# Substitutions in a nanobody designed against a bacterial peptidyl-prolyl cis-trans isomerase

The target is a bacterial peptidyl-prolyl cis-trans isomerase.

Target sequence: MAEITTESGLIYEDVTPGTGDEAKAGQRVSVHYTGWLTDGTKFDSSKDRNDPFAFPLGAGHVIKGWDEGVQGMKTGGVRKLTIPPHLGYGARGAGGVIPPNATLVFEVELLQVS

Starting nanobody, numbered sequentially along the chain: QWQLVESGGGLVQAGGSLRLSCTASGRSISKNFMGWYRQTAGNEREWVAFISYDGRINYADSVKGRFTISRDNAKNTVYLQMNSLKPEDTAVYYCARFDRVPYSGGELIYWGQGTPVTVSS

Folding the sequences together gives this model.
């Protein structure tokens, strides 16, 4: 699948298209994810915790790149997100986990929409 | 819910050492990122040290080589060993739990109550 760059600067690519329910703002979604820095360093994975991540989509509970990038996924799909700093943690970063001005790469698997 | 309780702060002369502890209650920290921050009057909290659930460790440049973060998952506790203390290390020290990286700002970090450290010259 080809990479798409949105107006915000988010880059996404559907690695595996989903076939189930579509994720829309206002819905609760459940995902597995893994996140890396651009140098390949893994900083987090829901699989390491054996605990899928559920959140209200479009509500500002997650970084902007996630609220935009998860919308339109369908259940069973895997999407790669490349998130520039202004859609992530910006110049501040996140306390030794995410450095300042970091571009983040996520693979997100949509498990459920409810 | 989660509570983080810091202890071990106090008054110490420059060149001395302190060991801070942060004990979590309610839930295990074994799957969490943990860290230490510090705050001086009139300033924002400054990141000091970080330890990941998978063992990765990082330090701010100002404390590298003097401070050591560690965790004891069996005691649900994170430590900060502070050696060669300087007057500029004077601050309130906060234990921090980071939930999940994709969370935005205020959802990312859960704070303890803080333990004051004063380093006299």

All structures and binding effects described here are predicted by computation, and none has been measured.

## 1. F33T+V101D

The F33T+V101D design is classified as strongly affinity-reducing in prediction, relative to its parent (the best design so far, here the starting nanobody). In the parent, CDR1 residue F33 touches target D44 and V97, while CDR3 residue V101 sits among target F43, D44, Y89 and I98. The variant cannot be placed reliably on the target. A charge in that largely hydrophobic site is plausibly costly, but the two effects cannot be separated.

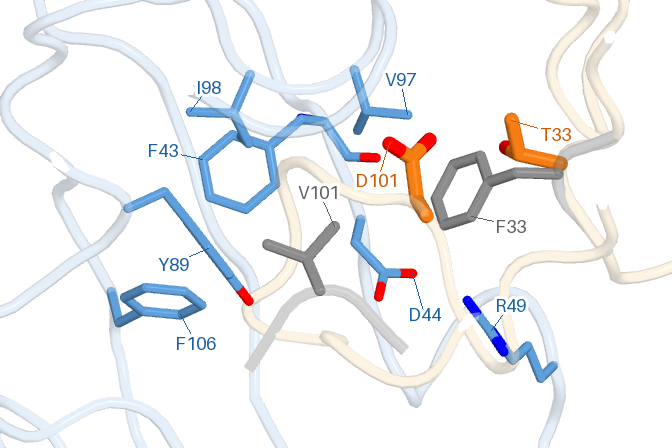
F33T+V101D laid onto the parent's pose, with old side chains in gray, new ones in orange and target residues, including F43, D44, Y89 and V97, in blue. Dashes in these pictures mark polar contacts in a single prediction; the text counts only contacts that most of the models share.

## 2. R100F

The complex bearing R100F is predicted to be far looser than the parent complex. In CDR3, R100 forms a salt bridge with target D51, hydrogen-bonds to its backbone and lies against target R49 and F53. With phenylalanine, no dependable binding mode emerges. A rigid, nonpolar ring may be a poor match for this charged patch.

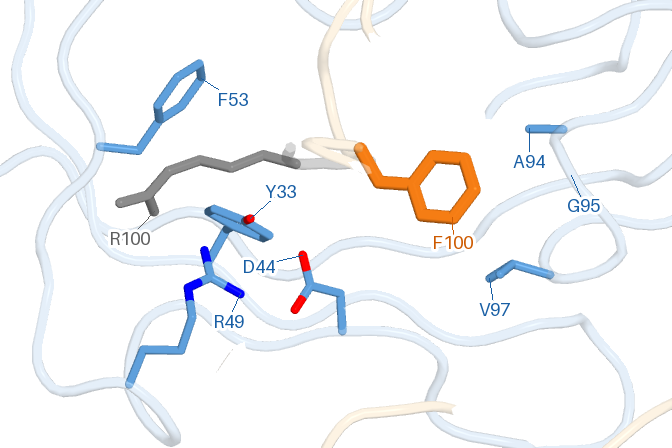
R100F, shown with target Y33, D44, R49 and F53.

## 3. Y103F

Bearing Y103F, the nanobody is expected to bind with about the same strength, and the parent is retained. Either ring at this CDR3 position rests against target F53, and the hydrogen bond to target Y89 persists because it comes from the binder's backbone. The tyrosine hydroxyl appears to contribute little.

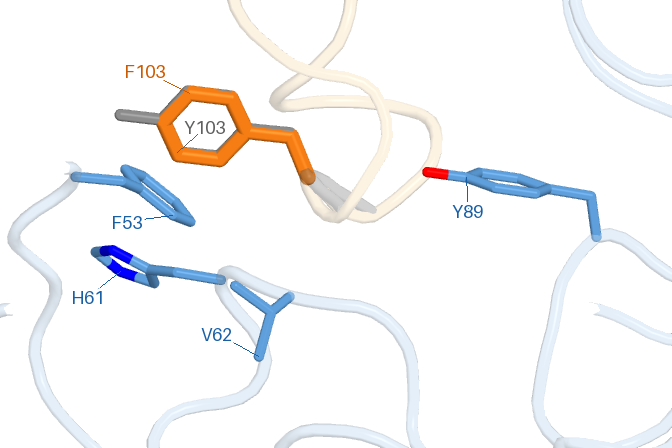
Y103F, shown with target F53, H61, V62 and Y89.

## 4. V101R

V101R pushes predicted binding sharply downward. The valine's contacts with target F43, D44, Y89 and I98 disappear. The arginine instead pairs with target D51 and touches F53, close to the like charge of R49. The nanobody shifts, and its framework residue W47 loses contact with target G95. The valine's site seems unable to accommodate a long, charged side chain.

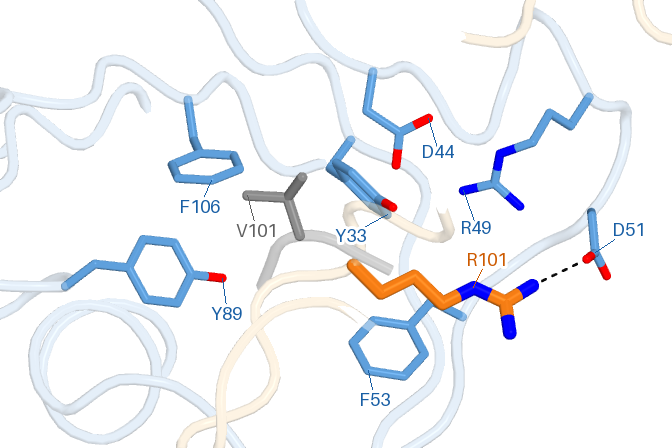
V101R, shown with target D44, R49, D51, F53 and Y89.

## 5. D99N

The D99N design is classified as affinity-neutral in prediction and is not carried forward. The backbone of CDR3 residue D99 hydrogen-bonds to target R49, whereas asparagine makes no persistent contact. Binder K31 also parts from target R49, while binder R100 gains contact with target Y33 and D51. These small changes may offset one another.

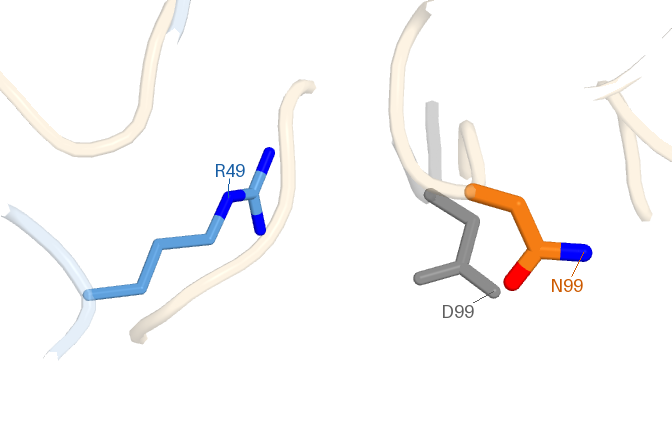
D99N, shown with target R49.

## 6. F33H

The complex bearing F33H is predicted to be tighter, and this design becomes the parent. Phenylalanine lies against target D44 and V97, whereas histidine hydrogen-bonds to the backbone of target F43. A smaller, polar ring plausibly suits this exposed stretch of backbone.

Neighboring contacts also rearrange. Binder R56 reaches target T41, binder R100 bonds to the backbone of target P52, and binder P102 meets target F106. Hydrogen bonds from binder Y53, R56 and D99 to target D44, F43 and R49, respectively, are lost, so the gain may not come from the histidine's bond alone.

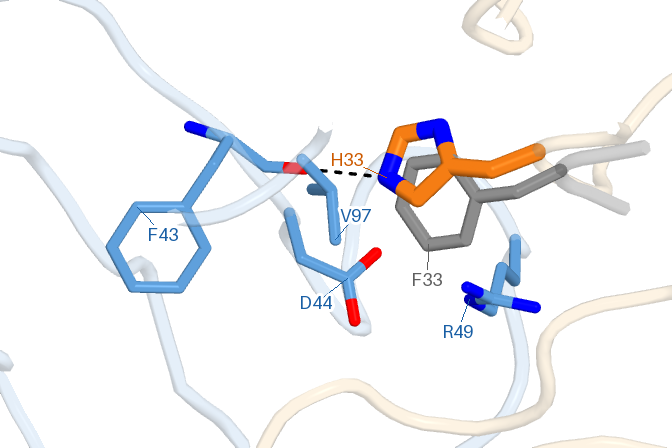
F33H, shown with target F43, D44, R49 and V97.

## 7. R100F

Bearing R100F alongside H33, the nanobody is expected to bind much less strongly. Phenylalanine keeps the contact with target F53 but gives up those with R49, D51 and P52. Elsewhere, the salt bridge from binder E44 to target R92 and the hydrogen bond from binder Y53 to target S45 disappear. The ring thus seems to disturb the interface well beyond its own site.

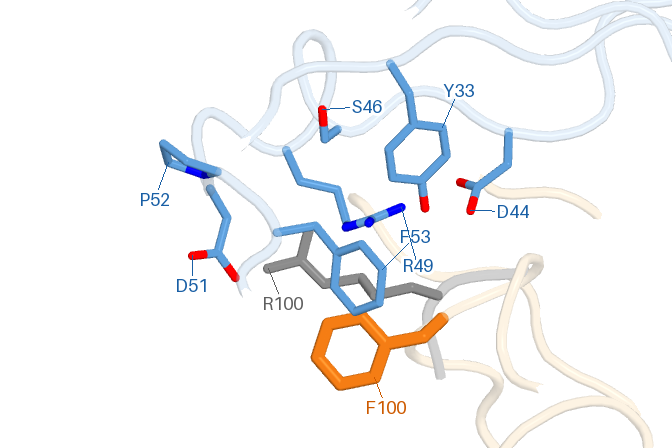
R100F, shown with target R49, D51, P52 and F53.

## 8. G105E

G105E leaves predicted binding essentially where it is, and the parent stands. Glycine at this CDR3 position has no lasting target contact, while glutamate forms a salt bridge with target R92. Binder E107 gains contact with target H61, but binder R56 and S104 lose target T41 and I63, respectively. Those losses, or the cost of stripping water from the charges, may cancel the benefit of the ion pair.

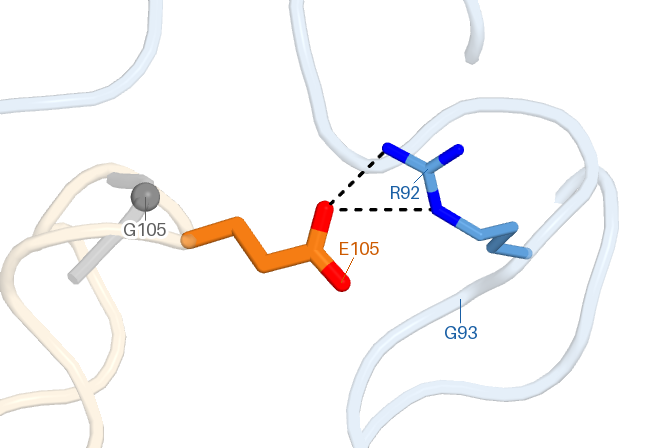
G105E, shown with target R92 and G93.

## 9. E107K

The E107K design is classified as affinity-enhancing in prediction and becomes the parent. In CDR3, E107 only grazes target H61, whereas lysine settles against it. The longer aliphatic chain may offer the ring a better surface, and the charge reversal may also matter, although this small contact change leaves the cause uncertain.

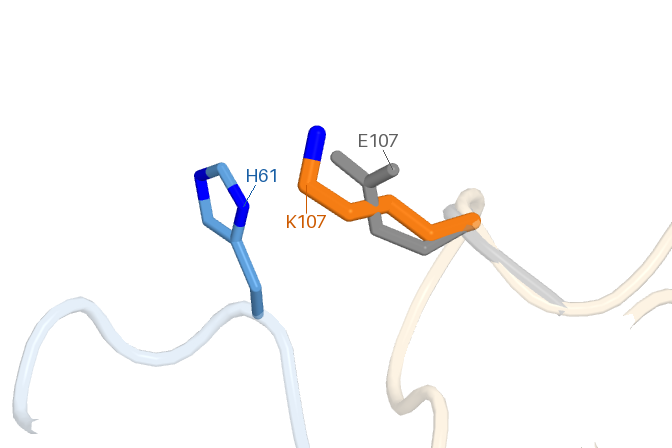
E107K, shown with target H61.

## 10. R100H+V101P

The complex bearing R100H+V101P is predicted to be far looser than the parent complex. Histidine hydrogen-bonds to target R49 but lacks the arginine's links to D51, P52 and F53. Proline touches only target D44, losing F43, Y89 and I98 along with the valine's backbone hydrogen bonds. Proline has no amide hydrogen and restricts the loop, which could explain part of the decline, but neither substitution is tested alone.

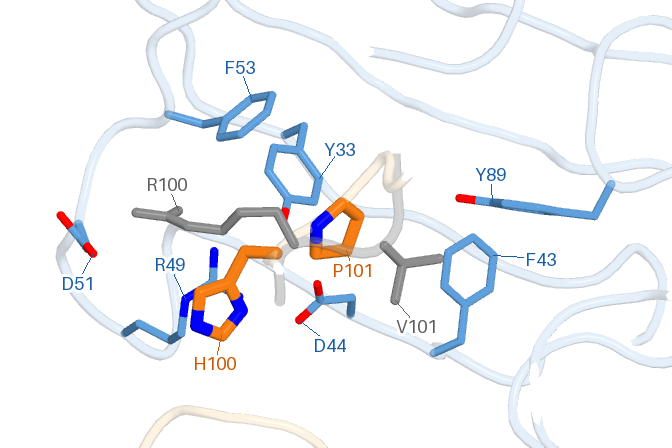
R100H+V101P, shown with target F43, D44, R49, D51 and Y89.

## 11. Y103R+G105E

Bearing Y103R+G105E, the nanobody is expected to bind more strongly, and both substitutions pass into the new parent. R103 preserves the tyrosine's contact with target F53 and its backbone bond to target Y89, though not its contact with H61. E105 again pairs with target R92. Binder R100 gains contact with target R49, while binder S104 loses a hydrogen bond to target H61. Since G105E alone is neutral on an earlier parent, the gain may arise from R103 or from the combination of charges in the loop.

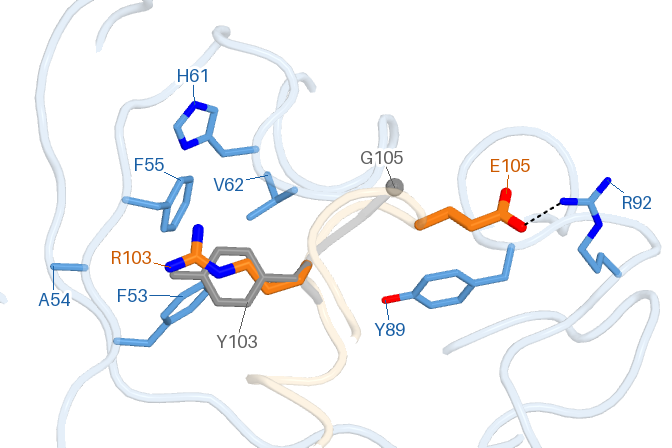
Y103R+G105E, shown with target F53, H61, Y89 and R92.

## 12. R103D+E105W

R103D+E105W drives predicted binding steeply downward. Aspartate retains the backbone bond to target Y89 but no longer reaches F53. Tryptophan lies against target R92 and A94 in place of the salt bridge. In addition, binder D54 comes near the like charge of target D48. The shorter side chain, the lost ion pair and this repulsion could each contribute.

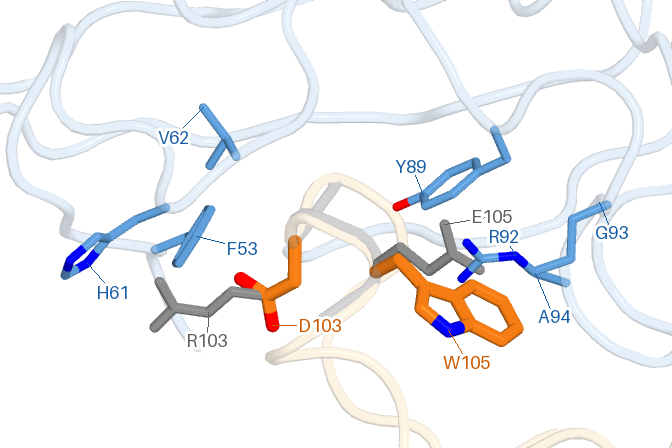
R103D+E105W, shown with target F53, Y89, R92 and A94.

## 13. R100F+K107L

The R100F+K107L design is classified as strongly affinity-reducing in prediction. In the parent, R100 engages target R49, D51, P52 and F53, and K107 touches target H61. The variant yields no trustworthy pose for comparison. R100F alone is very damaging on earlier parents and could account for the result, leaving the effect of K107L unknown.

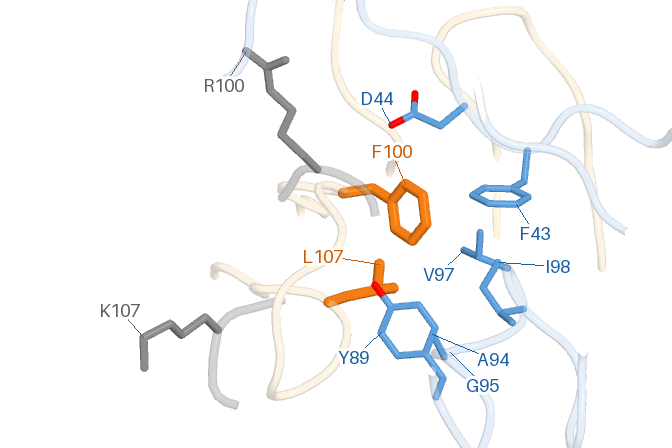
R100F+K107L, shown with target F43, D44, Y89 and V97.

## 14. P102I

The complex bearing P102I is predicted to be about as tight as that of the parent, which is retained. Like proline, isoleucine at this CDR3 position occupies the aromatic pocket of target Y33, F53, W66 and F106 and keeps the backbone bond to I63. A backbone hydrogen bond to target Y89 passes from binder V101 to I102. The pocket appears to accept a compact hydrophobic residue with or without a ring.

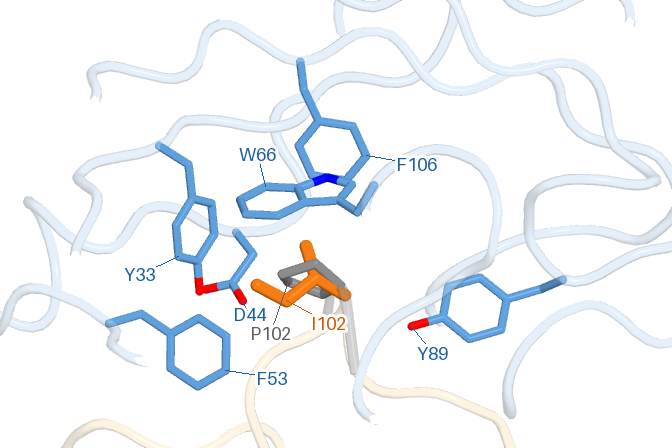
P102I, shown with target Y33, F53, W66, Y89 and F106.

## 15. H33E+F50R

Bearing H33E+F50R, the nanobody is expected to bind far less strongly. Glutamate loses the histidine's bond to the target F43 backbone and only brushes target R49. In CDR2, F50 covers target G95, G96 and V97; arginine keeps the latter two and bonds to the G96 backbone. Binder Y53 loses its hydrogen bonds to target D44, S45 and D48. An acid near target D44 and a charge against the nonpolar loop are both plausible liabilities, and this design does not distinguish them.

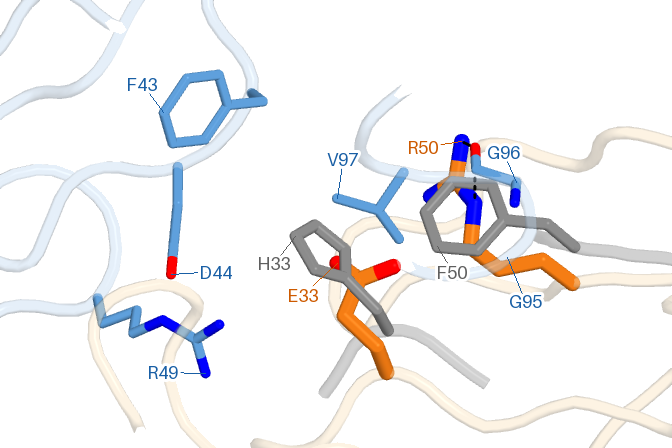
H33E+F50R, shown with target F43, D44, R49, G96 and V97.

## 16. R100E

R100E moves predicted binding in neither direction to any real extent and is not adopted. Glutamate touches target Y33 and F53 but forfeits the bonds to D51 and P52. Binder S104 regains a hydrogen bond to target H61, while binder K31 and Y53 lose interactions around target R49 and D44.

The salt bridge to target D51 is therefore dispensable in the model, perhaps because removing arginine also relieves repulsion from target R49. Set beside R100F, this suggests that flexibility and polarity matter more here than the sign of the charge.

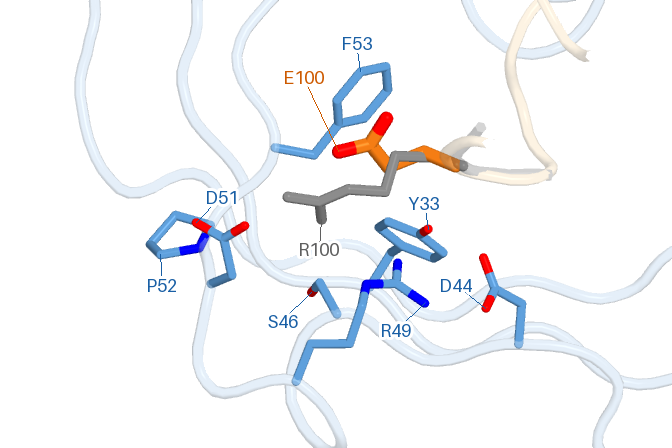
R100E, shown with target Y33, R49, D51 and F53.

## 17. L108R

The L108R design is classified as strongly affinity-reducing in prediction. CDR3 residue L108 makes only marginal contact with target Y89 and A94. Arginine lies more fully against target Y89, but the backbone bond from binder R103 to that residue is lost. Binder F98 also leaves target V97, and binder Y53 loses its bond to target D44. Leucine may help shape the loop in a way that arginine cannot.

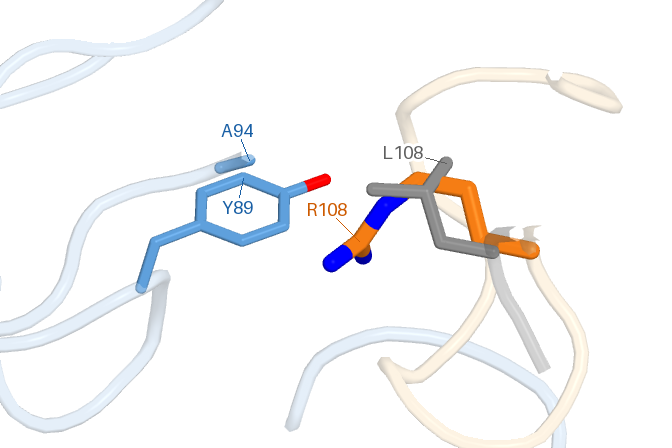
L108R, shown with target Y89 and A94.

## Final design and target preferences

The best design is design 11, which carries F33H+Y103R+G105E+E107K. It ranks far above the starting nanobody in predicted binding, and its interface is modelled with confidence.

Final sequence: QWQLVESGGGLVQAGGSLRLSCTASGRSISKNHMGWYRQTAGNEREWVAFISYDGRINYADSVKGRFTISRDNAKNTVYLQMNSLKPEDTAVYYCARFDRVPRSEGKLIYWGQGTPVTVSS

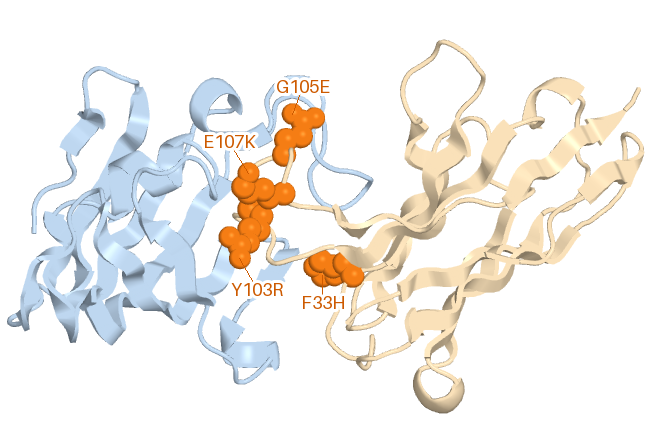
The whole final complex, with the target in pale blue, the binder in pale orange and side chains that differ from the start as orange spheres.

The predictions favor compact hydrophobic residues at the center of CDR3: valine at binder position 101, against target F43, Y89 and I98, and proline or isoleucine at 102, in the aromatic pocket. Backbone hydrogen bonds from binder residues 101 to 104 anchor this segment. Position 100 accepts a flexible, charged residue, either arginine or glutamate. Position 103 appears to need enough length to reach target F53, and does best as arginine together with E105, which pairs with target R92. Lysine is preferred to glutamate at 107, beside target H61.

Outside CDR3, the predictions favor histidine over phenylalanine at binder position 33, facing the target F43 backbone. Binder W47 and F50, joined by F98 from CDR3, lay aromatic surfaces over target G95 to V97, and binder Y53 hydrogen-bonds to target D44, S45 and D48, although none of these is varied alone.

The clearest substitutions to avoid are phenylalanine at 100 and arginine at 101 or 108. F33T+V101D, R100H+V101P, R103D+E105W and H33E+F50R are disfavored as pairs. A new salt bridge does not by itself improve predicted binding, and the favored designs all adjust the polar surroundings while leaving the hydrophobic center of CDR3 in place.